# Reshaping an antibody's interface with Dixin

The starting design is an antibody Fv whose heavy chain (HC) lies across strands of a protostome Dixin, while its light chain (LC) holds an adjoining loop. Every structure and binding verdict here comes from computation, not experiment.

Target: MERTSTCNNTDGTINKKEKRCSNASNEPFTKVIYFTDRTVTPFMSCINKRLGDVTLRDFKTLFDRPGNFRFHFKSHDPEYGLVKEEILNDDDSLPGVDGKIIAWVEEDLD

Starting design: VH: QVQLVQSGAEVKKPGSSVKVSCKASGGTSDNYAISWVRQAPGQGLEWMGRILPILDMANYAQKFQGRVTITADKSTSTAYMELSSLRSEDTAVYYCAREDLGPPSIGGDFGLDVWGQGTAVTVSS VL: DIQMTQSPSSLSASVGDRVTITCRASQSIRYYLSWYQQKPGKAPKLLIYAASRLQSGVPSRFSGSGSGTDFTLTITSLQPEDFATYYCQQVSKLPITFGQGTKVEIK

Here is the predicted structure of the unmutated complex.
């Protein structure tokens, strides 16, 4: 069992993710929940960086699927409230809500 | 080991509302979806909606949009379904059911693997 | 909405029989399909998820197959406790939908 795998419940998604994602007591982590366009149930995993330091590159490494995808992230806009924000640059940090990254991944069929 | 325990049967008049509770025991994880599924006498299963407590996100079947509200109280591990403007055709057994959120690997547990015992709601004049 | 159509609506069978039940989706759901068993007065019980994966604690005489739009639940050597109604369910798109059910009765 890898250290980061404690965020992605290995035996069919049972247990508290935050404790399992942070087996190293002082390492920061960010819970990541993402939807794909193939099913209604989101996936949950973890990235071992604090929220402000997580980049699109980190998310793509977690996602690790061949193909072209578009990535939208839940974000708080001061004027409009909760919005979906598309992130394109791999080095951009990802927005979070309530300490979590919430994403929608769709296949880019163009 | 997780169990879902629902509130008891109710008899309601047309035009009123009903609120059914669904309390999870045996776990405190918020990594699940709670769906509400009803079954009228002699009929099949009908999905009404769900809540994802970790996301504070609810989804509703269009048939019930505007009449159903699904909420969750994470501090008590309890989900609620409220159905308003009741009619006789709302007479049914109402189930809550849990689905674990999938792991990052493809093929996680996608299914309603834990069900409440059901709550009979009778709507009659 | 994705319509799920089960066939047959009911069937009669004897203990020891092989039973097959089909489920057709109105559009592709890949393998995002589950099968449930329900006995009178009881909540449904998950048998199969992801089209073909057997839920923990479910006897191996149950199996699921198919992908895309056409799916099958098979019970090899039917047992007395298998007389029930069976439902398929898709979880590919909202709203989540069930088939109308297949009642398996004793002959």
């Amino acid at each position: 069992m890898e250290r980061t795998s404690t965020c992605n419940n290995t035996d069919g998604t049972i247990n508290k993710k935050e404790k399992r994602c942070s087996n190293a007591s002082n390492e920061p982590f960010t819970k990541v929940i993402y939807f794909t366009d193939r099913t209604v149930t989101p996936f949950m995993s973890c990235i071992n960086k604090r929220l402000g330091d997580v980049t699109l590159r980190d998310f793509k490494t977690l996602f690790d699927r061949p193909g072209n995808f578009r990535f939208h992230f839940k974000s708080h806009d001061p004027e409009y409230g909760l919005v979906k924000e598309e992130i394109l640059n791999d080095d951009d940090s990802l927005p979070g809500v309530d300490g979590k990254i919430i994403a929608w991944v769709e296949e880019d069929l163009d | 080991q997780v169990q879902l325990v629902q509130s008891g049967a109710e008899v309601k008049k047309p035009g009123s509302s009903v609120k059914v509770s669904c309390k999870a025991s045996g776990g405190t994880s918020d990594n699940y979806a709670i769906s509400w599924v009803r079954q009228a006498p002699g009929q099949g299963l009908e999905w009404m909606g769900r809540i994802l407590p970790i996301l504070d996100m609810a989804n509703y079947a269009q048939k019930f949009q505007g009449r159903v509200t699904i909420t969750a109280d994470k501090s008590t591990s309890t989900a609620y379904m409220e159905l308003s403007s009741l009619r006789s055709e709302d007479t049914a057994v109402y189930y809550c059911a849990r689905e674990d959120l999938g792991p990052p690997s493809i093929g996680g547990d996608f299914g309603l693997d834990v069900w409440g015992q059901g709550t009979a709601v009778t709507v009659s004049s | 909405d994705i319509q799920m159509t089960q066939s047959p609506s009911s069937l009669s069978a004897s203990v020891g029989d092989r039973v097959t039940i089909t489920c057709r989706a109105s559009q592709s759901i890949r393998y995002y399909l589950s099968w449930y068993q329900q006995k009178p007065g009881k909540a449904p019980k998950l048998l199969i998820y992801a089209a073909s994966r057997l839920q923990s604690g479910v006897p191996s005489r149950f199996s699921g197959s198919g992908s895309g739009t056409d799916f099958t639940l098979t019970i090899t050597s039917l047992q007395p406790e298998d007389f029930a109604t069976y439902y398929c369910q898709q979880v590919s798109k909202l709203p989540i939908t069930f088939g109308q059910g297949t009642k398996v009765e004793i002959k």

Numbering is sequential along each chain, and residues without HC or LC belong to the target. The second HC binding loop covers Ile33, Phe35 and Ile102, the third follows Thr41 through Ser45, and the LC meets Arg38 through Val40. Each step is compared with the working design, the best so far.

## Valine in place of HC Ile106

Does a shorter side chain matter? The ranking hardly moves, so isoleucine stays. Isoleucine grazes Phe43, and valine, in a shifted pose, only brushes Ile14.

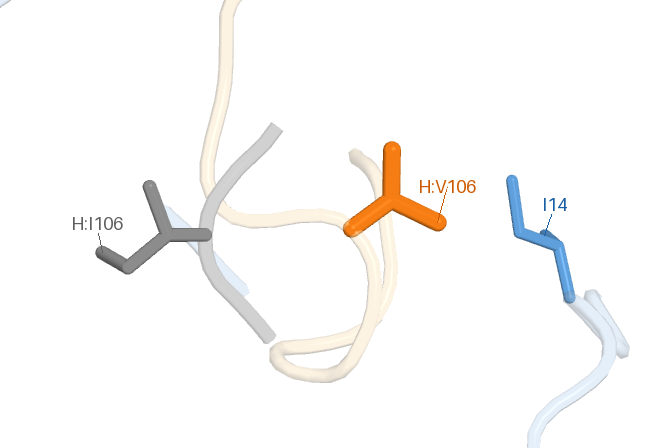
Valine in place of HC Ile106 near Ile14, with the old binder overlaid on the new pose, the old side chain gray, the new orange and target residues blue. The close-ups each come from a single predicted structure, whose polar contacts are dashed; a bond that most other predictions lack is treated as absent in the text.

## Methionine in place of LC Val91

What does a longer side chain do? Computed binding goes up, and methionine joins the working design. The pose shifts, preserving backbone hydrogen bonds to Thr39 and Val40. Methionine also rests against Val40, a nonpolar contact that may explain the gain.

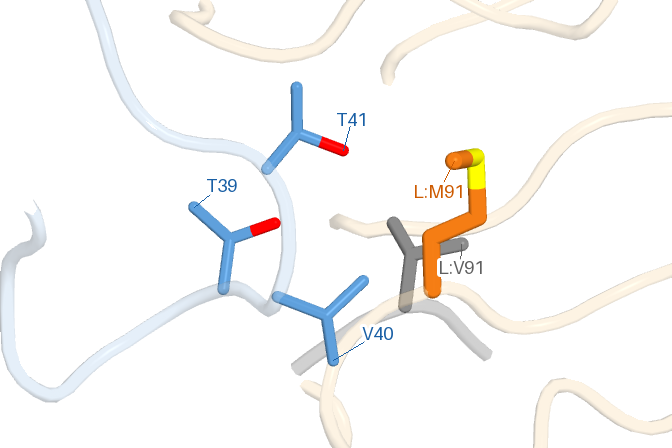
Methionine in place of LC Val91, with Thr39, Val40 and Thr41.

## Valine in place of HC Gly108

How does adding a side chain fare? It ranks worse, and glycine stays. A faint contact with Phe43 gives way to a fuller one with Ile14, while HC Pro104 moves from Phe43 to Ser45. The loop may need glycine's flexibility.

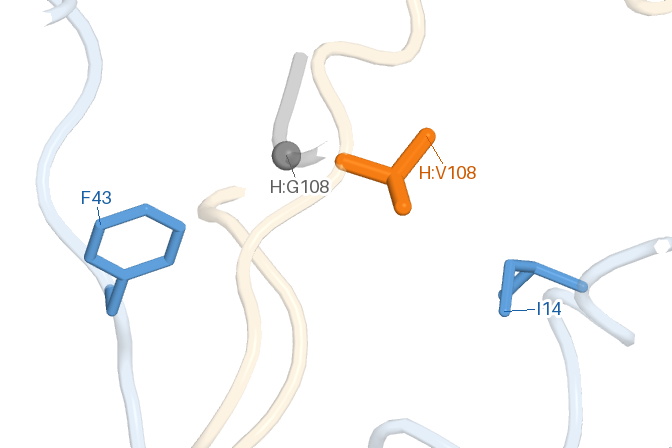
Valine in place of HC Gly108, with Ile14 and Phe43.

## Aspartate in place of HC Pro103

What if an acid replaces the ring? It comes out ahead in the prediction and is kept. Proline skims Phe43, Met44 and Ser45, whereas aspartate lies against Arg20. In the shifted pose, HC Gly102 gains a backbone hydrogen bond with Pro42, HC Ile54 reaches Lys31 and HC Pro104 meets Ser45. Negative charge near arginine, or a freer backbone, could be responsible.

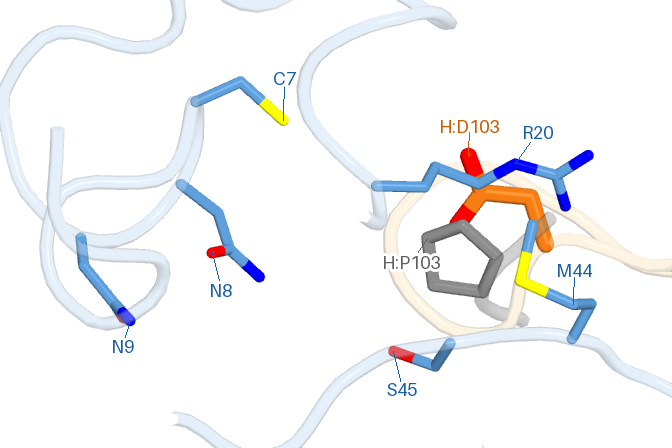
Aspartate in place of HC Pro103, with Arg20, Met44 and Ser45.

## Lysine in place of HC Ile54, leucine in place of HC Gly102

How do charge and bulk combine? The modelled interface deteriorates, and both swaps are dropped. Lysine still meets Ile33 and Lys100 but brings positive charge close to Lys31. Leucine keeps the backbone bonds with Pro42 and Met44 and adds contact from Thr41 through Phe43, yet loses glycine's bond to Arg20. Either swap could be costly.

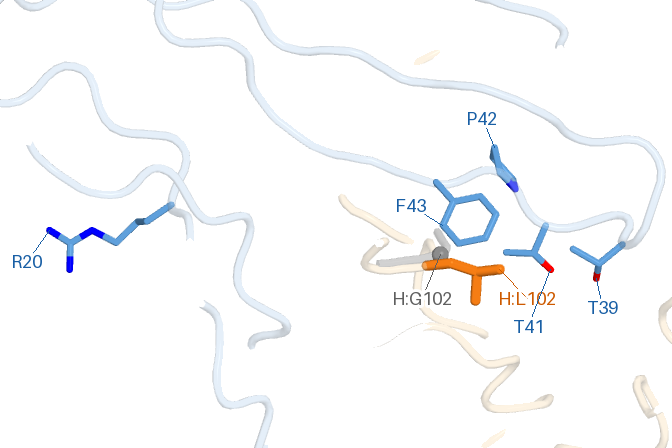
Leucine in place of HC Gly102, with Arg20, Thr41, Pro42 and Phe43.

## Leucine in place of HC Pro104

Are these nonpolar residues interchangeable? Computed binding goes down, so proline remains. Leucine retains Ser45 but trades Phe43 for Cys7 and Asn8. Proline's fit against the aromatic ring, or its stiffness, may be worth more.

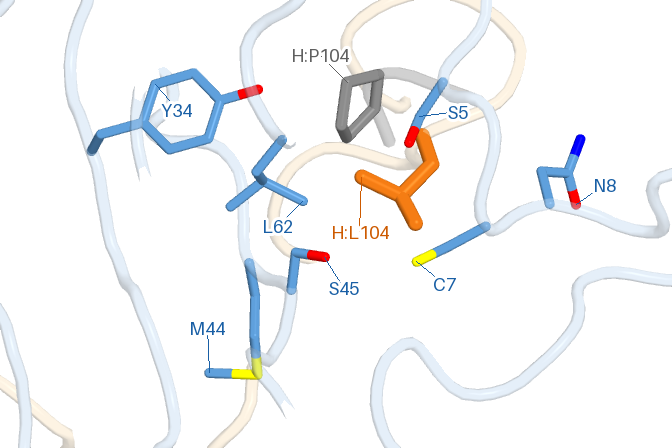
Leucine in place of HC Pro104, with Cys7, Asn8 and Ser45.

## Serine in place of HC Asp103, glutamine in place of LC Ile96

What do neutral polar residues bring? The result is a predicted loss, and neither is kept. Serine gives up Arg20 and only grazes Phe43 and Met44. Glutamine still touches Val40, but the pose shifts and LC Met91 loses its backbone bonds to Thr39 and Val40. The swaps' effects cannot be separated.

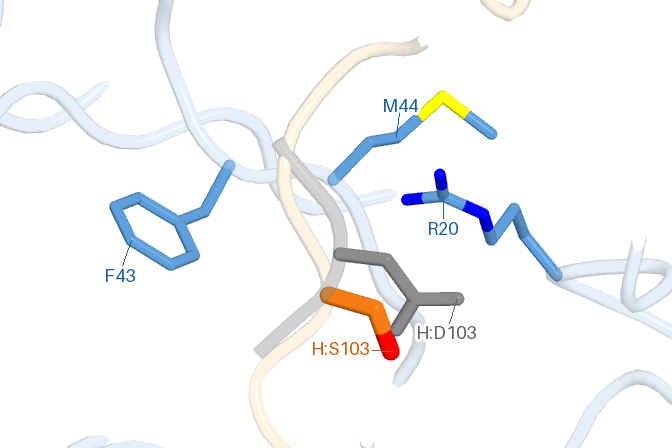
Serine in place of HC Asp103, with Arg20, Phe43 and Met44.

## Aspartate in place of HC Leu101

How does another acid in this loop fare? It ranks far worse, so leucine stays. Aspartate gains a salt bridge with Arg20 and a hydrogen bond to the Met44 backbone, but loses Pro42. HC Ile54 also leaves Lys31, and HC Pro104 leaves Ser45. The new polar bonds apparently cannot repay the cost of putting charge on a nonpolar patch.

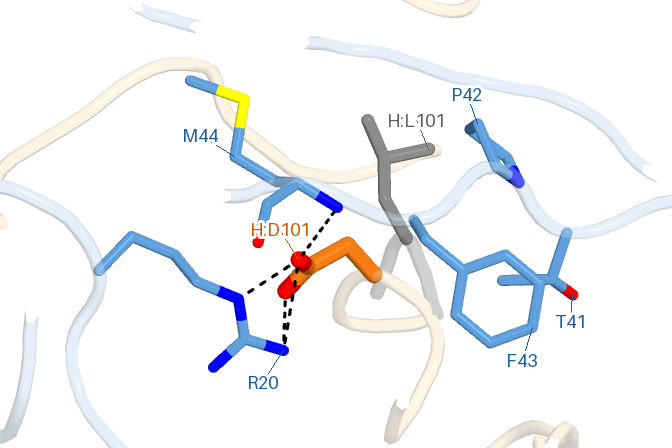
Aspartate in place of HC Leu101, with Arg20, Pro42 and Met44.

## Lysine in place of LC Ser92, leucine in place of LC Ile96

What follows from this pair? Computed binding falls sharply, and both are discarded. Lysine keeps serine's bond to the Arg38 backbone and forms a backbone bond with Val40 as LC Met91 loses its own. It also lies against Arg38, while leucine nearly loses Val40. Neighbouring positive charges or poorer cover of Val40 might contribute.

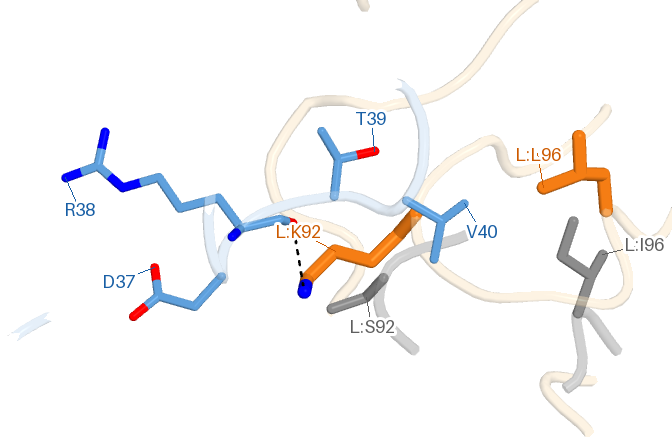
Lysine in place of LC Ser92 and leucine in place of LC Ile96, with Arg38, Thr39 and Val40.

## Glutamate in place of HC Asp103

Does the acid's length matter? The prediction is about level, and aspartate stays. Glutamate leaves Arg20 and merely brushes Phe43 and Met44, while HC Pro104 gains Tyr34. Direct contact with Arg20 therefore seems dispensable here.

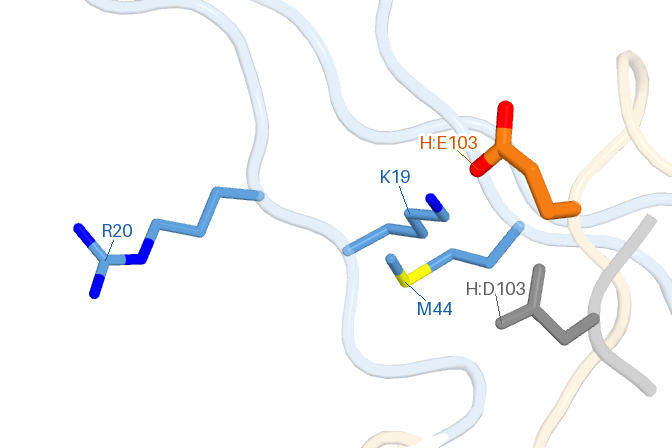
Glutamate in place of HC Asp103, with Lys19, Arg20 and Met44.

## Histidine in place of HC Leu55

What about a polar ring? The predicted loss is large, so leucine remains. Leucine nestles among Ile33, Phe35 and Ile102, a hydrophobic cluster that probably suits histidine poorly. The variant cannot be placed reliably, leaving its contacts unknown.

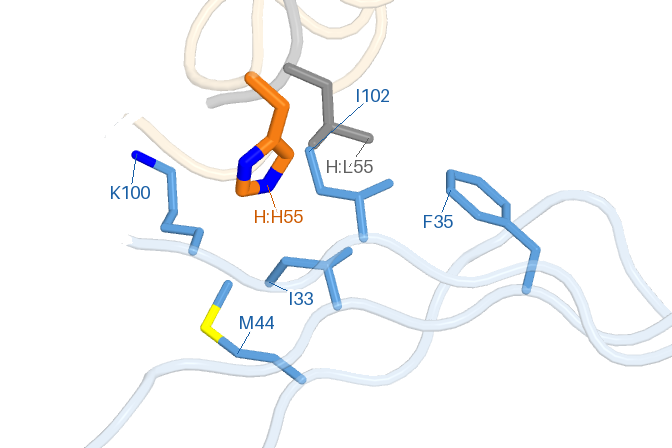
Histidine in place of HC Leu55, with Ile33, Phe35 and Ile102.

## Arginine in place of HC Glu99

What does reversing the charge do? The design comes out far behind in the prediction, and glutamate stays. Both residues touch and hydrogen-bond to Thr41, so although the pose shifts, the contacts do not explain the loss.

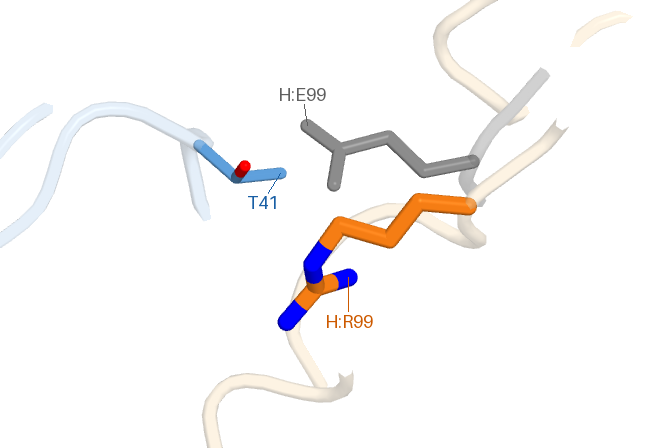
Arginine in place of HC Glu99, with Thr41.

## Serine in place of LC Leu94

How does a small polar residue fare? Computed binding is essentially unchanged, and leucine is retained. Serine largely relinquishes Val40, but in the shifted pose HC Arg50 settles against Val40 and bonds to Thr41, perhaps compensating.

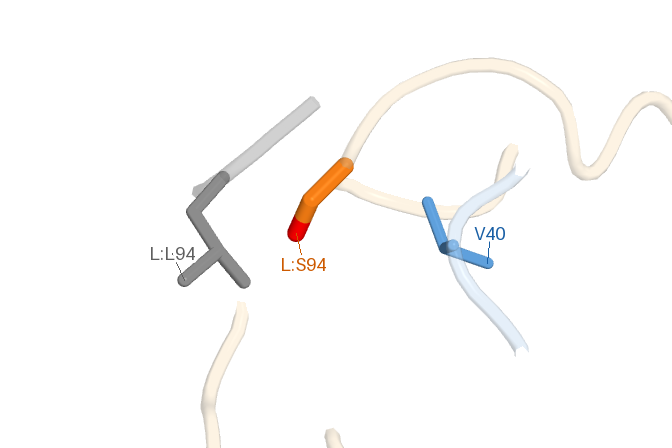
Serine in place of LC Leu94, with Val40.

## Isoleucine in place of HC Leu52, tryptophan in place of LC Arg30

What happens with a swap on each chain? The modelled interface improves, and both enter the working design. Isoleucine keeps Pro42 but releases Phe35. Tryptophan lies against Arg38 as arginine does, without the like charge. As the pose shifts, HC Arg50 bonds to Thr41, HC Leu101 reaches Ile33 and HC Phe110 meets Pro42. Relief of repulsion is plausible, but neither swap is tested alone.

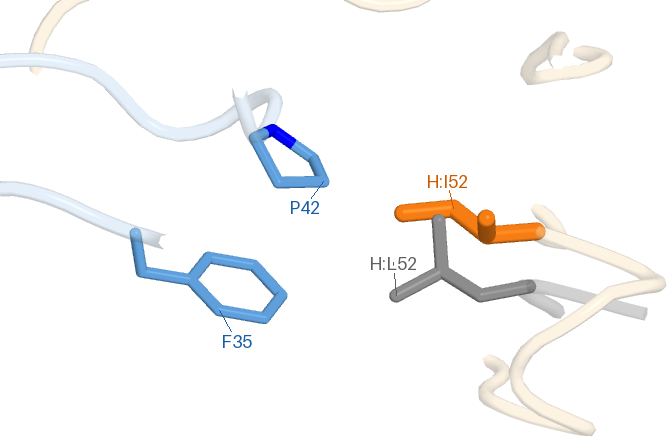
Isoleucine in place of HC Leu52, with Phe35 and Pro42.

## Methionine in place of HC Leu101

Does an unbranched side chain make a difference? It ranks about the same, so leucine stays. Methionine preserves contact with Ile33, Pro42 and Met44 and adds a backbone bond to Arg20. Set beside aspartate's result, this suggests that nonpolar character matters more than exact shape.

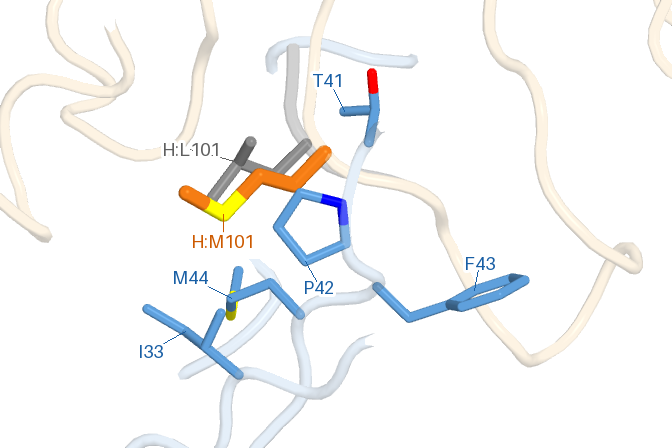
Methionine in place of HC Leu101, with Ile33, Pro42 and Met44.

## Tyrosine in place of HC Asp100

What if an aromatic ring replaces this acid? Computed binding holds steady, and aspartate remains. Tyrosine keeps Lys17 and hydrogen-bonds to Glu18, which also engages HC Ser29 and HC Arg98. However, HC Asn31 loses its bond to Lys31 and HC Leu101 leaves Ile33, possibly cancelling those additions.

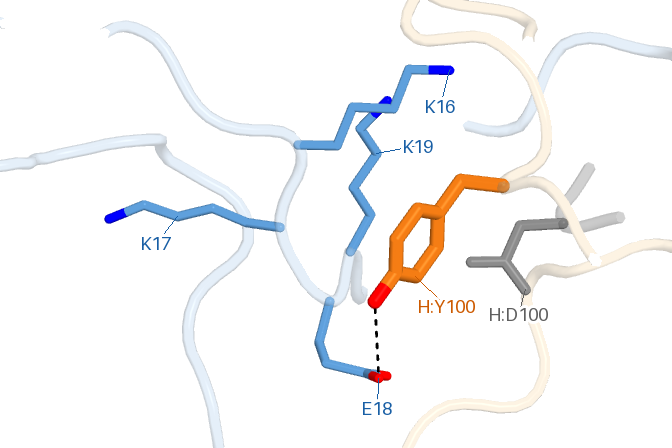
Tyrosine in place of HC Asp100, with Lys17 and Glu18.

## The combined swaps

The best design carries HC Ile52, HC Asp103, LC Trp30 and LC Met91. It ranks far better than the start, and its interface is predicted with confidence.

Final design: VH: QVQLVQSGAEVKKPGSSVKVSCKASGGTSDNYAISWVRQAPGQGLEWMGRIIPILDMANYAQKFQGRVTITADKSTSTAYMELSSLRSEDTAVYYCAREDLGDPSIGGDFGLDVWGQGTAVTVSS VL: DIQMTQSPSSLSASVGDRVTITCRASQSIWYYLSWYQQKPGKAPKLLIYAASRLQSGVPSRFSGSGSGTDFTLTITSLQPEDFATYYCQQMSKLPITFGQGTKVEIK

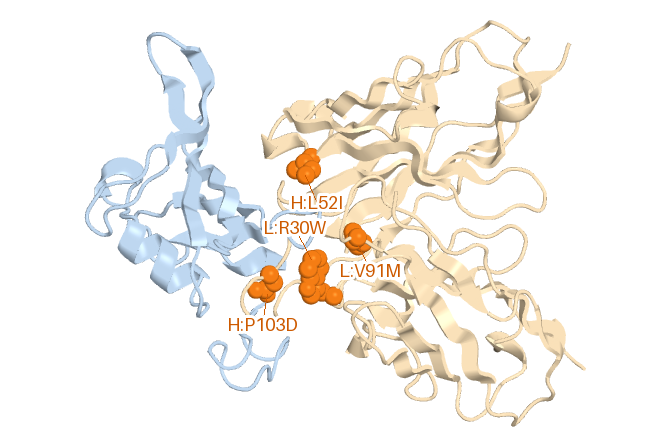
The whole final complex, with Dixin pale blue, the binder pale orange and side chains that differ from the start as orange spheres.

## What Dixin wants from a binder

The predictions favor nonpolar cover on and beside the strands: HC Leu55 among Ile33, Phe35 and Ile102, flanked by HC Ile54 and HC Met57, and leucine or methionine at HC position 101 over Pro42 and Met44. Nearby, they favor HC Glu99 at Thr41, an acid at HC position 103, HC Pro104 against Phe43, and HC Gly108. The backbone of HC Gly102 pairs with Pro42 and Met44.

Along the target loop, the favored arrangement has LC Met91 bonding through its backbone to Thr39 and Val40, LC Ile96 covering Val40, and uncharged LC Trp30 beside Arg38, the last supported only together with HC Ile52.

The predictions argue most strongly against histidine at HC position 55, arginine at HC position 99 and aspartate at HC position 101. Positive charge beside Lys31 or Arg38 also looks unfavorable, though that evidence comes from paired swaps. Extra hydrogen bonds or salt bridges do not by themselves ensure a predicted gain.